# Mutating a nanobody against a Streptomyces DUF6233 protein

Target, a DUF6233 domain-containing protein from Streptomyces (possibly a single domain): MRTRRLPGRPPQPAPGWVVRPAPERRGRTVVHDAACRHAAGGGTELGTQEAMDALMRDGARACTDCDAAAVLVPALELGQGHG

Starting nanobody: QVQLQESGGGLVAAGGSLRLSCAASGNLSSISVIGWYRQAPGKERELVASILSESVIKYADSVKGRFTISRDNAKNTVYLAMASLKPEDTAVYYCAASRYYQVGFSTYTDEDWDYWGQGTQVTVSS

The predicted pose of the binder on its target:
């Protein structure tokens, strides 16, 4: 039996990731940990699946000065076996 | 800041081996992408290997099976072990570092790298 009770505001954890255009690099975007010092200028807040999807686009990059590369890249490599 | 210094180049006979080192000042024990490039006279620079971590390593097709990239975090040094060398491997070899990891190995351009070494010459005689 399935219950359909999703009223009100769903629980939303704080966004873990931010994507923003790379400074001085046309056509590149960079994914950062939401607390990364290199993301202080703002950007689009993403959940983990959205951040992984962003890294798959051409020119997308993961920051290595925060947790973005260490967390997201291994997860991407593990998930690449499907179509 | 990161400063990079290559060493280990020289003259070697075809079929021989060399190991290049890229010594960094700064914190290479953190997650930073290191790449090895080479540039032969009159040719464009090409990325031949990259390392983010021991489990995230990529190679150009032209060097797969002959070159091995590795890193020693205690020494802040990245190595390129080159075996079965061919005259076509003759080039200046550069290490480069980036704060950012890029999923597509072939999508890197020179502008994607924040720091560059000065290069070390490898000459493979026939």
């Amino acid at each position: 039996m399935r219950t359909r009770r999703l009223p009100g505001r769903p629980p939303q954890p704080a966004p873990g990731w931010v994507v923003r255009p790379a400074p001085e690099r046309r056509g590149r975007t960079v994914v950062h940990d939401a607390a990364c010092r290199h993301a202080a200028g703002g950007g689009t807040e993403l959940g983990t699946q959205e951040a992984m999807d962003a890294l798959m686009r051409d020119g997308a990059r993961a920051c290595t000065d925060c947790d973005a590369a260490a967390v997201l890249v291994p997860a991407l490599e593990l998930g690449q076996g499907h179509g | 800041q990161v400063q990079l210094q290559e060493s280990g180049g020289g003259l070697v006979a075809a079929g021989g081996s060399l190991r290049l080192s890229c010594a960094a000042s700064g914190n290479l024990s953190s997650i930073s992408v290191i790449g090895w490039y080479r540039q032969a006279p009159g040719k464009e620079r090409e990325l031949v290997a990259s390392i983010l971590s021991e489990s995230v390593i990529k190679y150009a097709d032209s060097v797969k099976g002959r070159f091995t990239i590795s890193r020693d975090n205690a020494k802040n040094t990245v190595y390129l072990a080159m075996a079965s060398l061919k005259p076509e491997d003759t080039a200046v070899y550069y290490c480069a570092a980036s704060r950012y990891y890029q999923v597509g190995f072939s999508t890197y351009t020179d502008e994607d790298w924040d720091y560059w070494g000065q290069g070390t010459q490898v000459t493979v005689s026939s």

The site centred on the target's Arg61–Cys63 strand, flanked by a basic loop carrying Arg25 and Arg28 and by helices presenting Leu55 and Val73. The binder's CDR3 paired with the backbone of target Ala62 and Thr64, while CDR2 rested on target Val73. Numbering is sequential along each chain, with no antibody scheme. All structures and binding outcomes here were predicted, not measured.

Each variant was made from, and compared with, the best design so far. Mutated residues are always the binder's, and their contact partners are the target's.

## CDR3 along the target strand

Y100R/D114L replaced Tyr100, which lay against target Val30, Arg61 and Cys63, and Asp114, which had no regular partner. The variant was expected to be a much weaker binder. It could not be placed reliably, perhaps because an aromatic cover for that patch had become a positive charge near Arg61.

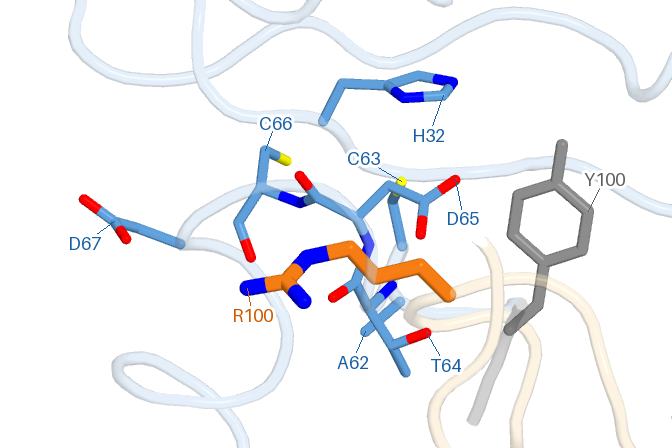
Y100R overlaid on the earlier pose near target Ala62, Cys63 and Thr64, with the old side chain gray, the new one orange and target residues blue. In every panel, a dashed line is a polar contact in that particular model; the description keeps to bonds found in a majority of the models.

In I31H/Y101V/T107E/T109W, Tyr101 had paired with target Ala62 and touched Val73, Thr107 had made a backbone hydrogen bond with Arg28, Thr109 had grazed Arg28, and Ile31 had been free. The prediction was for a far weaker binder, with no dependable pose. Valine can keep backbone bonds but may have been too short to reach Val73.

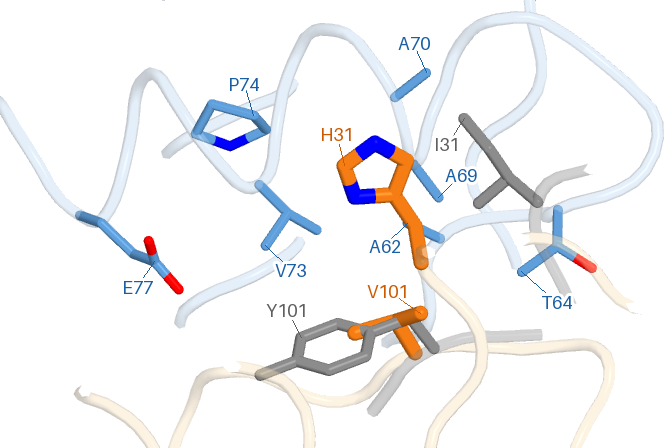
Y101V and I31H beside target Ala62, Ala70 and Val73.

R99P/E111S/D112M/W113Y changed two well-connected residues. Arg99 had bonded to target Thr64 through the backbone, touched His38 and formed a salt bridge with Asp65, while Asp112 had engaged Arg25, Arg28 and Arg61. Glu111 had touched Arg25, and Trp113 nothing consistently. A much weaker binder was expected, and its placement was uncertain. Proline lacks the amide hydrogen used in strand pairing, and removing the acids probably suited the basic loop poorly.

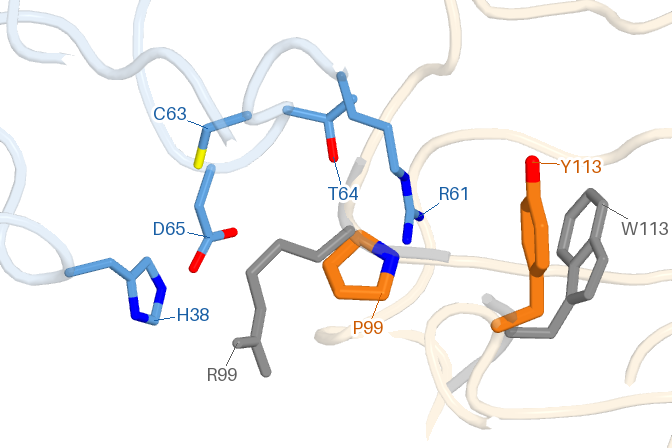
R99P and W113Y near target His38, Thr64 and Asp65.

I31G/S32T/V103G altered the unengaged Ile31, Ser32 at the edge of target Thr64, and Val103 on target Leu55. This variant was expected to bind far more weakly. No clear pose emerged; glycine may have both uncovered Leu55 and loosened the loops.

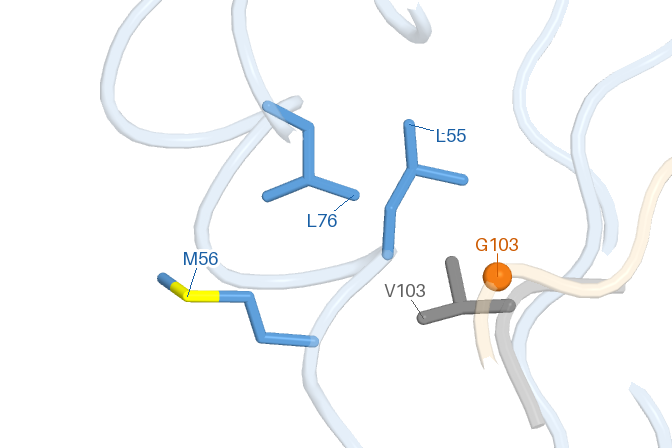
V103G facing target Leu55, Met56 and Leu76.

R99L/W113E took away Arg99, the partner of target Thr64 and Asp65, along with the noncontacting Trp113. The expectation was a much weaker binder, without a settled position. Leucine cannot form a salt bridge, though Trp113 might also have supported the loop's shape.

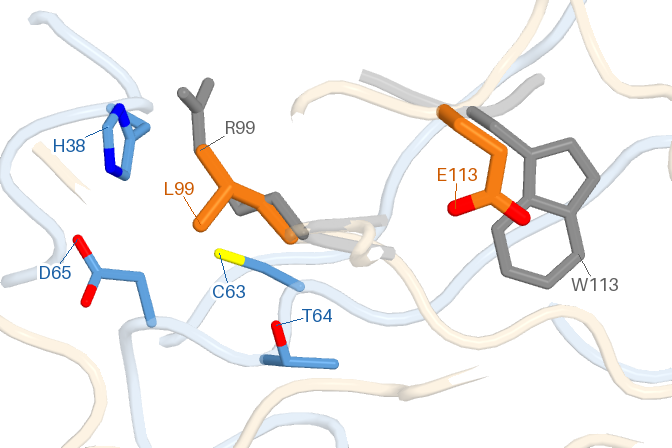
R99L and W113E near target His38, Thr64 and Asp65.

I31W/R99M/Y100D combined the free position 31 with Arg99 and Tyr100, both on the target strand. It was expected to be a weaker binder. Trp31 reached target Ala70, and Met99 kept the Thr64 backbone bonds but lost His38 and Asp65. Asp100 formed a salt bridge with Arg28 and retained Val30 and Arg61, but not Cys63. The binder's Thr107–Arg28 and Asp112–Arg25 links also disappeared, so the new charge pair apparently did not cover the losses.

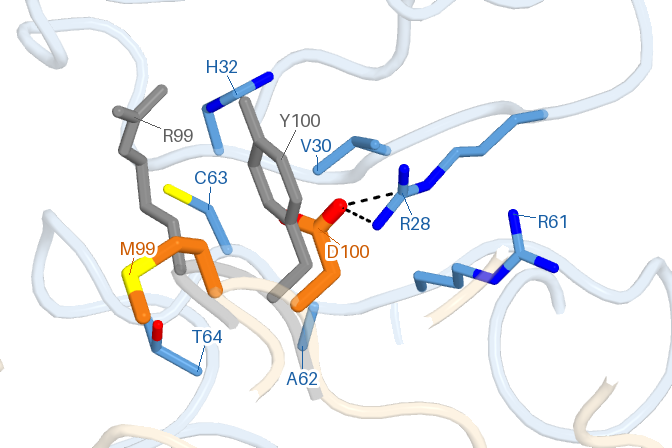
Y100D and R99M among target Arg28, Val30, Arg61 and Thr64.

## CDR3 around target Arg61

R99Q/Y100W/Q102E/E111R again changed the strand contacts Arg99 and Tyr100, plus Gln102, hydrogen-bonded to target Arg61, and Glu111, beside target Arg25. Predicted binding was far weaker, and the pose was unresolved. Arg111 may have been repelled by Arg25, but the other mutations could equally have been responsible.

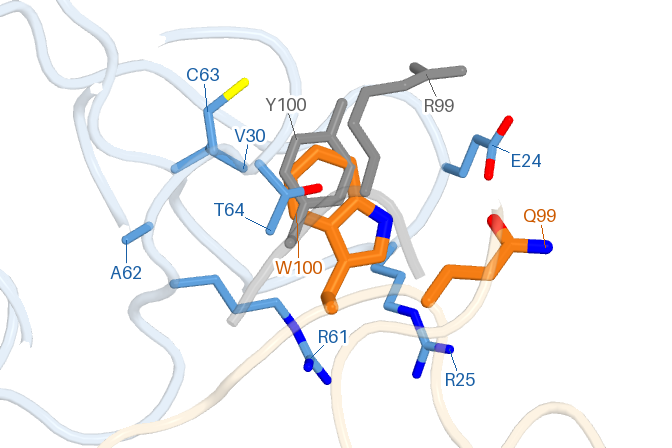
Y100W and R99Q near target Val30, Arg61 and Thr64.

All the residues replaced in S98T/Y100R/D112N had touched target Arg61: Ser98 by a hydrogen bond, Tyr100 through packing, and Asp112 in both ways. The result was expected to be a much weaker binder. It had no reliable pose, plausibly because it added positive charge and removed negative charge opposite several arginines.

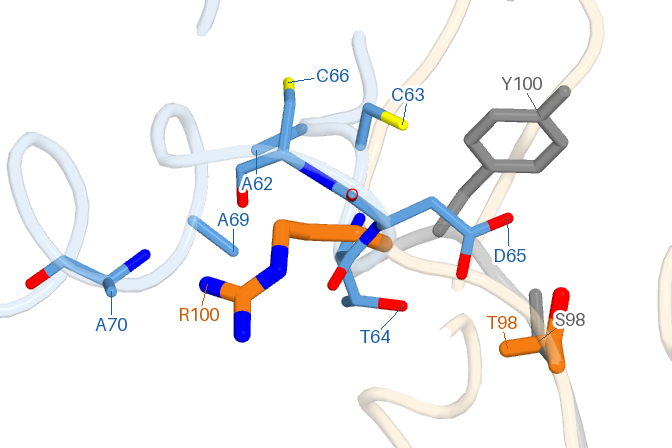
Y100R and S98T overlaid on the earlier pose near target Ala62, Cys63 and Thr64.

I31Y/S98Y/R99S put tyrosines in place of the free Ile31 and of Ser98, a partner of target Arg61, and shortened Arg99, which had reached Asp65. A far weaker binder was predicted, with no convincing placement. Crowding at 98 or the missing arginine could explain this.

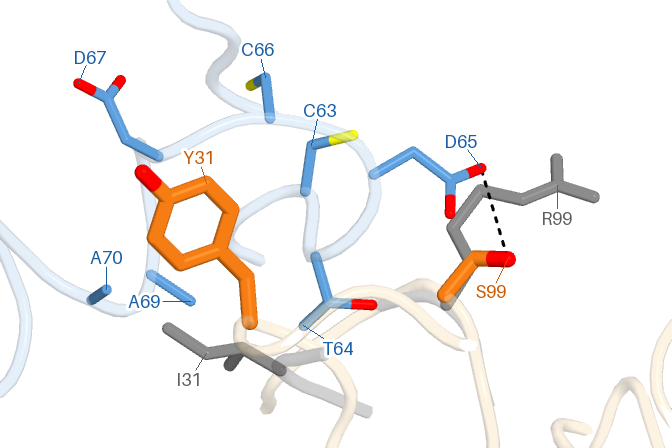
R99S and I31Y near target Thr64, Asp65 and Ala70.

V103R/D112W replaced Val103, on target Leu55, and Asp112, salt-bridged to Arg25 and Arg28. This pair was expected to make a much weaker binder, and left the pose undefined. The chemistry looked mismatched at both ends, with a charge facing leucine and a large neutral ring where an acid had met arginines.

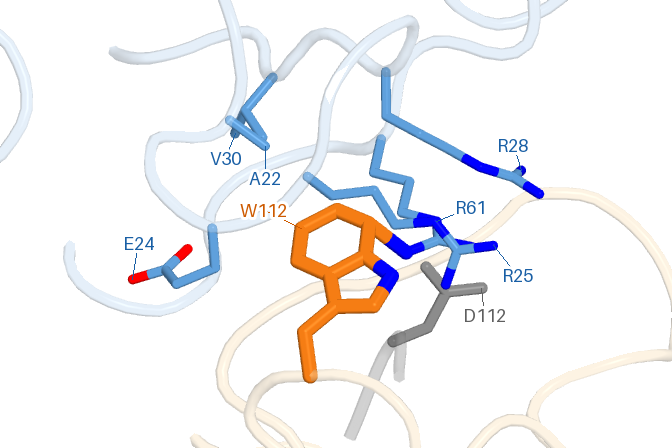
D112W near target Arg25, Arg28 and Arg61.

L52M/Q102Y changed Leu52, which rested on target Val73, and Gln102, the hydrogen-bond partner of Arg61. The variant was expected to be a stronger binder and became the best design so far. The pose shifted: Tyr102 lay against target Arg28, Ala60 and Arg61, while Met52 had no consistent contact. Binder Tyr100 gained Glu24, Val103 gained Leu76 and Thr107 gained Gly59, although Val56 left Val73 and Arg99 lost its Thr64 bonds. The ring's broader packing may have helped, but neither mutation was tested alone.

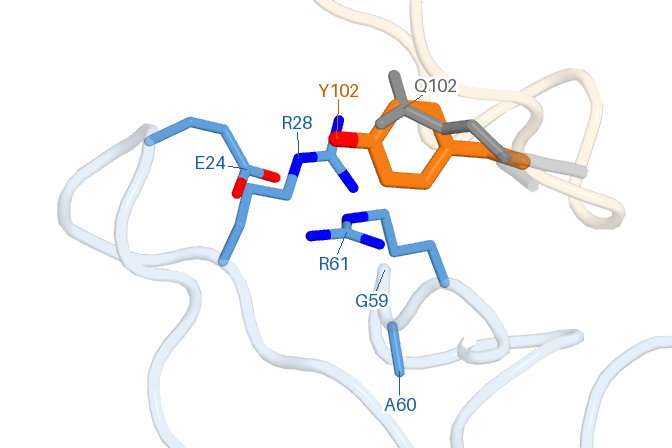
Q102Y beside target Arg28, Ala60 and Arg61.

Y100K/Y101R/G104I/T109E was built on that design. Tyr100 had touched target Glu24 and Arg61, Tyr101 had hydrogen-bonded to Glu77, Gly104 had brushed Leu55 and Met56, and Thr109 had bonded to Arg25. It was expected to bind much more weakly and could not be positioned with confidence. Despite the nearby glutamates, flexible basic side chains were perhaps poor substitutes for the rings.

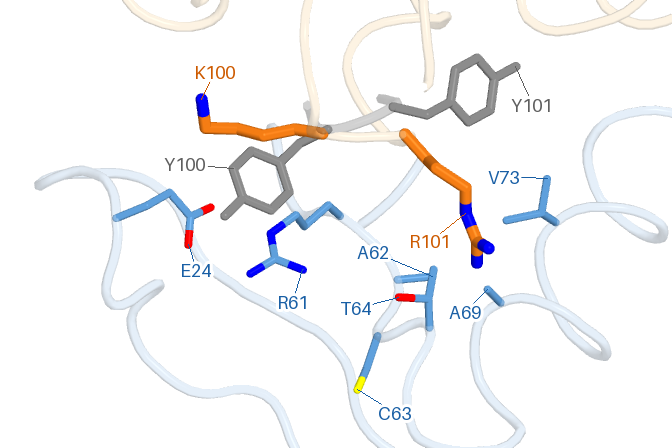
Y101R and Y100K overlaid on the earlier pose near target Glu24, Arg61 and Val73.

## CDR1, CDR2 and the target helices

V56I/T107E enlarged Val56, which skimmed target Glu77, and replaced Thr107, which had a backbone bond with Arg28 and lay on Arg57 and Gly59. A much weaker binder was the prediction, with no trustworthy pose. The lost threonine contacts or the extra bulk at 56 might have been the cause.

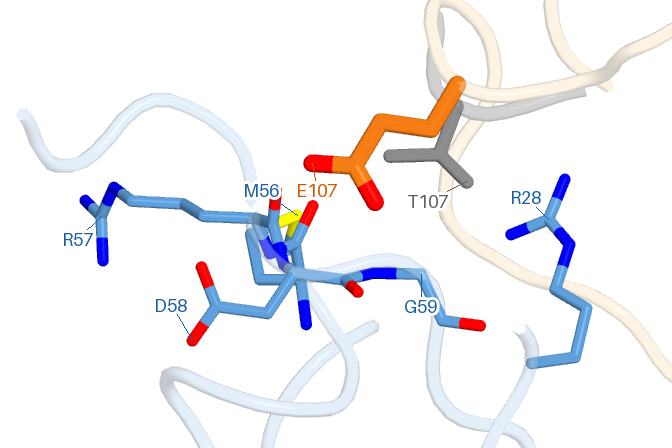
T107E overlaid on the earlier pose near target Arg28, Arg57 and Gly59.

I31V/S32T/T107E made the same Thr107 mutation alongside changes to Ile31 and Ser32, neither then in steady contact. This one was expected to be a stronger binder, and it became the best design so far. In another shift of pose, Val31 settled on target Thr64 and Ala70, while Thr32 only grazed Thr64 and Glu107 only grazed Arg61. Binder Met52 gained Ala69 and Val73, and Val56 regained Val73. Tyr102 left Arg28 and Ala60, and Asp112 lost its Arg25 salt bridge. Better helix packing probably contributed, and Glu107 was evidently acceptable in this context.

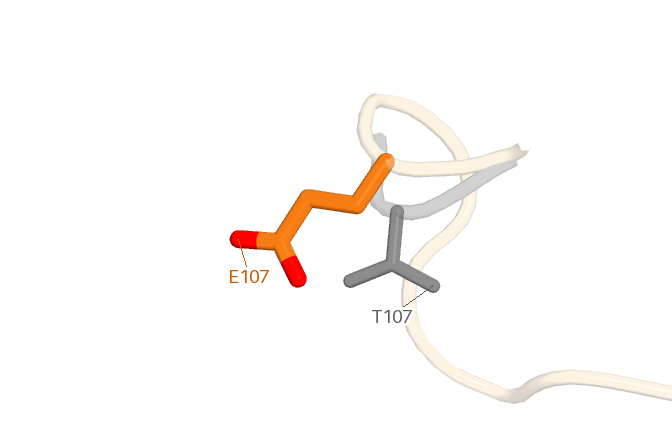
T107E with the old binder overlaid on the new pose and no target residue close enough to draw.

R99N/D112Y followed. Arg99 had by now recovered its backbone bonds with target Thr64 and formed a salt bridge with Glu24, though it sat close to Arg25. Asp112 had paired with Arg28 and Arg61 and made a backbone bond with Arg25. The variant was expected to be a far weaker binder. Its pose was unclear, consistent with losing complementary charges at both positions.

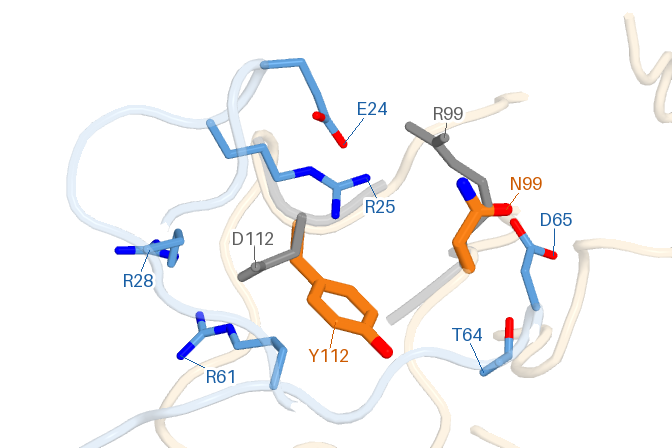
R99N and D112Y overlaid on the earlier pose near target Glu24, Arg28 and Arg61.

V31N/S55D/Y102R/V103I touched all three loops. Val31 had rested on target Thr64 and Ala70, and Tyr102 on Gly59 and Arg61. Ser55 had barely reached Leu78, and Val103 had only brushed Leu55, Met56, Leu76 and Glu77. A stronger binder was expected, making this the best design so far.

Ile103 now packed against those same target residues and Asp55 against Leu78, while Asn31 loosened its contacts. Arg102 kept Gly59 and Arg61 despite the like charge. Binder Ser29 gained a hydrogen bond to the Thr64 backbone, Val56 exchanged Glu77 and Leu78 for Pro74, and Tyr100 left Arg25. Isoleucine's extra carbon plausibly filled the helical patch better, though its effect was not isolated.

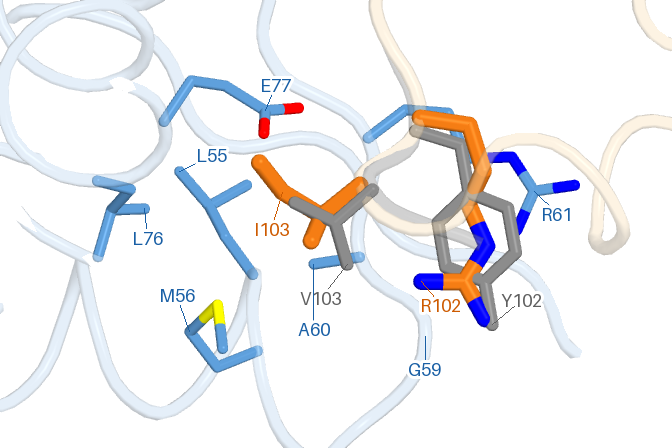
Y102R and V103I beside target Leu55, Met56, Arg61 and Leu76.

N31V/M52V/K58Y/R102W changed Asn31, lightly touching target Thr64 and Ala70; Met52, on Ala69 and Val73; Lys58, salt-bridged to Glu77; and Arg102, on Gly59 and Arg61. It was expected to be a much weaker binder, with no firm placement. Val31 had been tolerated before, so the lost salt bridge, shorter residue 52 or bulky Trp102 seemed likelier causes.

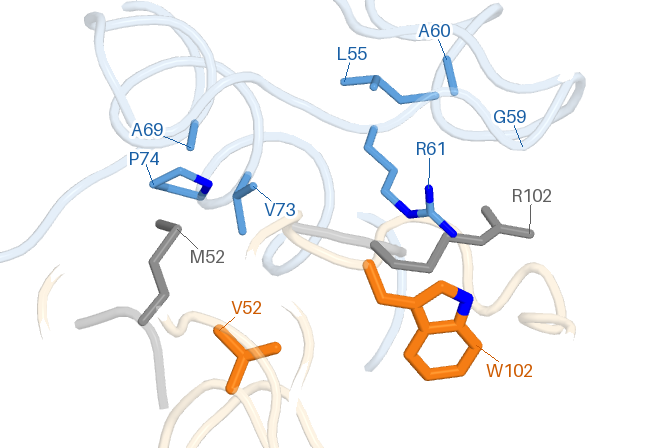
R102W and M52V near target Gly59, Arg61, Ala69 and Val73.

## Both sides of the target strand

S29Q/Y100W/I103F/D114E replaced Ser29, bonded to target Thr64; Tyr100, on Val30 and Arg61; Ile103, in the helical patch; and the unengaged Asp114. The expectation was a far weaker binder. Gln29 lost the hydrogen bond and merely grazed Asp65, Trp100 added Cys63, and Phe103 traded Leu55 for Gln80. Glu114 stayed free. Binder Arg99 gained Asp65, while Tyr101 stopped packing on Glu77. Larger rings may have fitted less well, but these modest contact changes did not explain so large a drop.

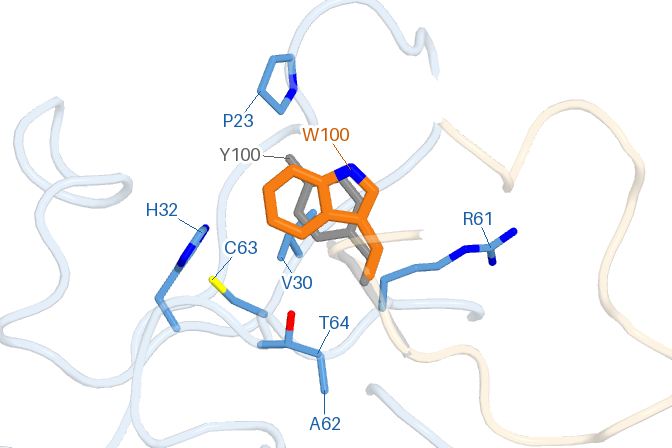
Y100W near target Val30, Arg61 and Cys63.

T32L/Y100H/Y101R/D112T altered Thr32, at the edge of target Thr64; Tyr100, on Val30 and Arg61; Tyr101, engaging Ala62, Val73 and Glu77; and Asp112, salt-bridged to Arg61. Much weaker binding was expected, and no reliable pose was found. Losing both tyrosines and the acid probably stripped too much from the centre of the interface.

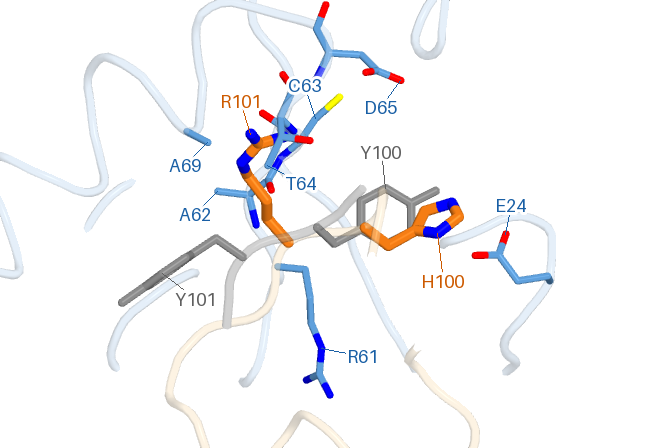
Y101R and Y100H overlaid on the earlier pose near target Glu24, Arg61 and Ala62.

## What the target wants

The best design overall carried I31N/S32T/L52M/S55D/Q102R/V103I/T107E. It was expected to be a much stronger binder than the start, with a confidently predicted interface.

Final nanobody: QVQLQESGGGLVAAGGSLRLSCAASGNLSSNTVIGWYRQAPGKERELVASIMSEDVIKYADSVKGRFTISRDNAKNTVYLAMASLKPEDTAVYYCAASRYYRIGFSEYTDEDWDYWGQGTQVTVSS

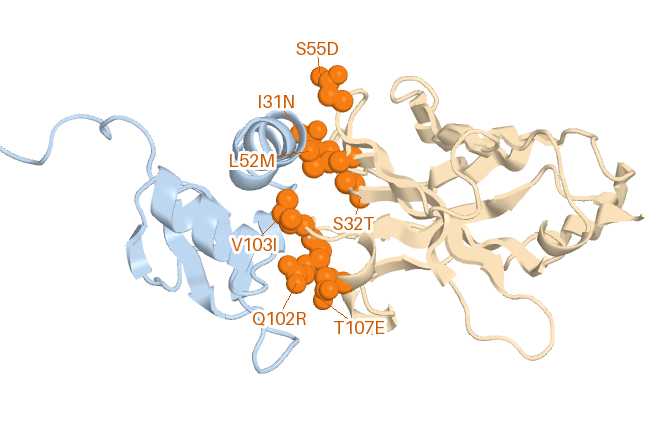
The whole final complex, with the target pale blue, the binder pale orange and side chains that differ from the start as orange spheres.

The predictions favored a CDR3 that pairs with the backbone of target Ala62 and Thr64. They favored binder Arg99 for target Glu24, Tyr100 over Val30 and Arg61, Tyr101 against Val73 and Glu77, and Asp112 opposite Arg61. Every variant that replaced one of these was predicted to bind more weakly, although each carried other mutations too.

On the target helices, the predictions favored medium-sized hydrophobic side chains: binder Ile103 against Leu55, Met56 and Leu76, and Met52 and Val56 around Val73. At the rim, binder Lys58 supplied a salt bridge to Glu77, Asp55 touched Leu78, and Ser29 bonded to Thr64. Binder positions 31, 102 and 107 were more dependent on context, with tyrosine and arginine both accepted at 102.

The predictions argued against basic residues at binder positions 100 and 101, losing the charge at 99 or 112, and glycine, arginine or phenylalanine at 103.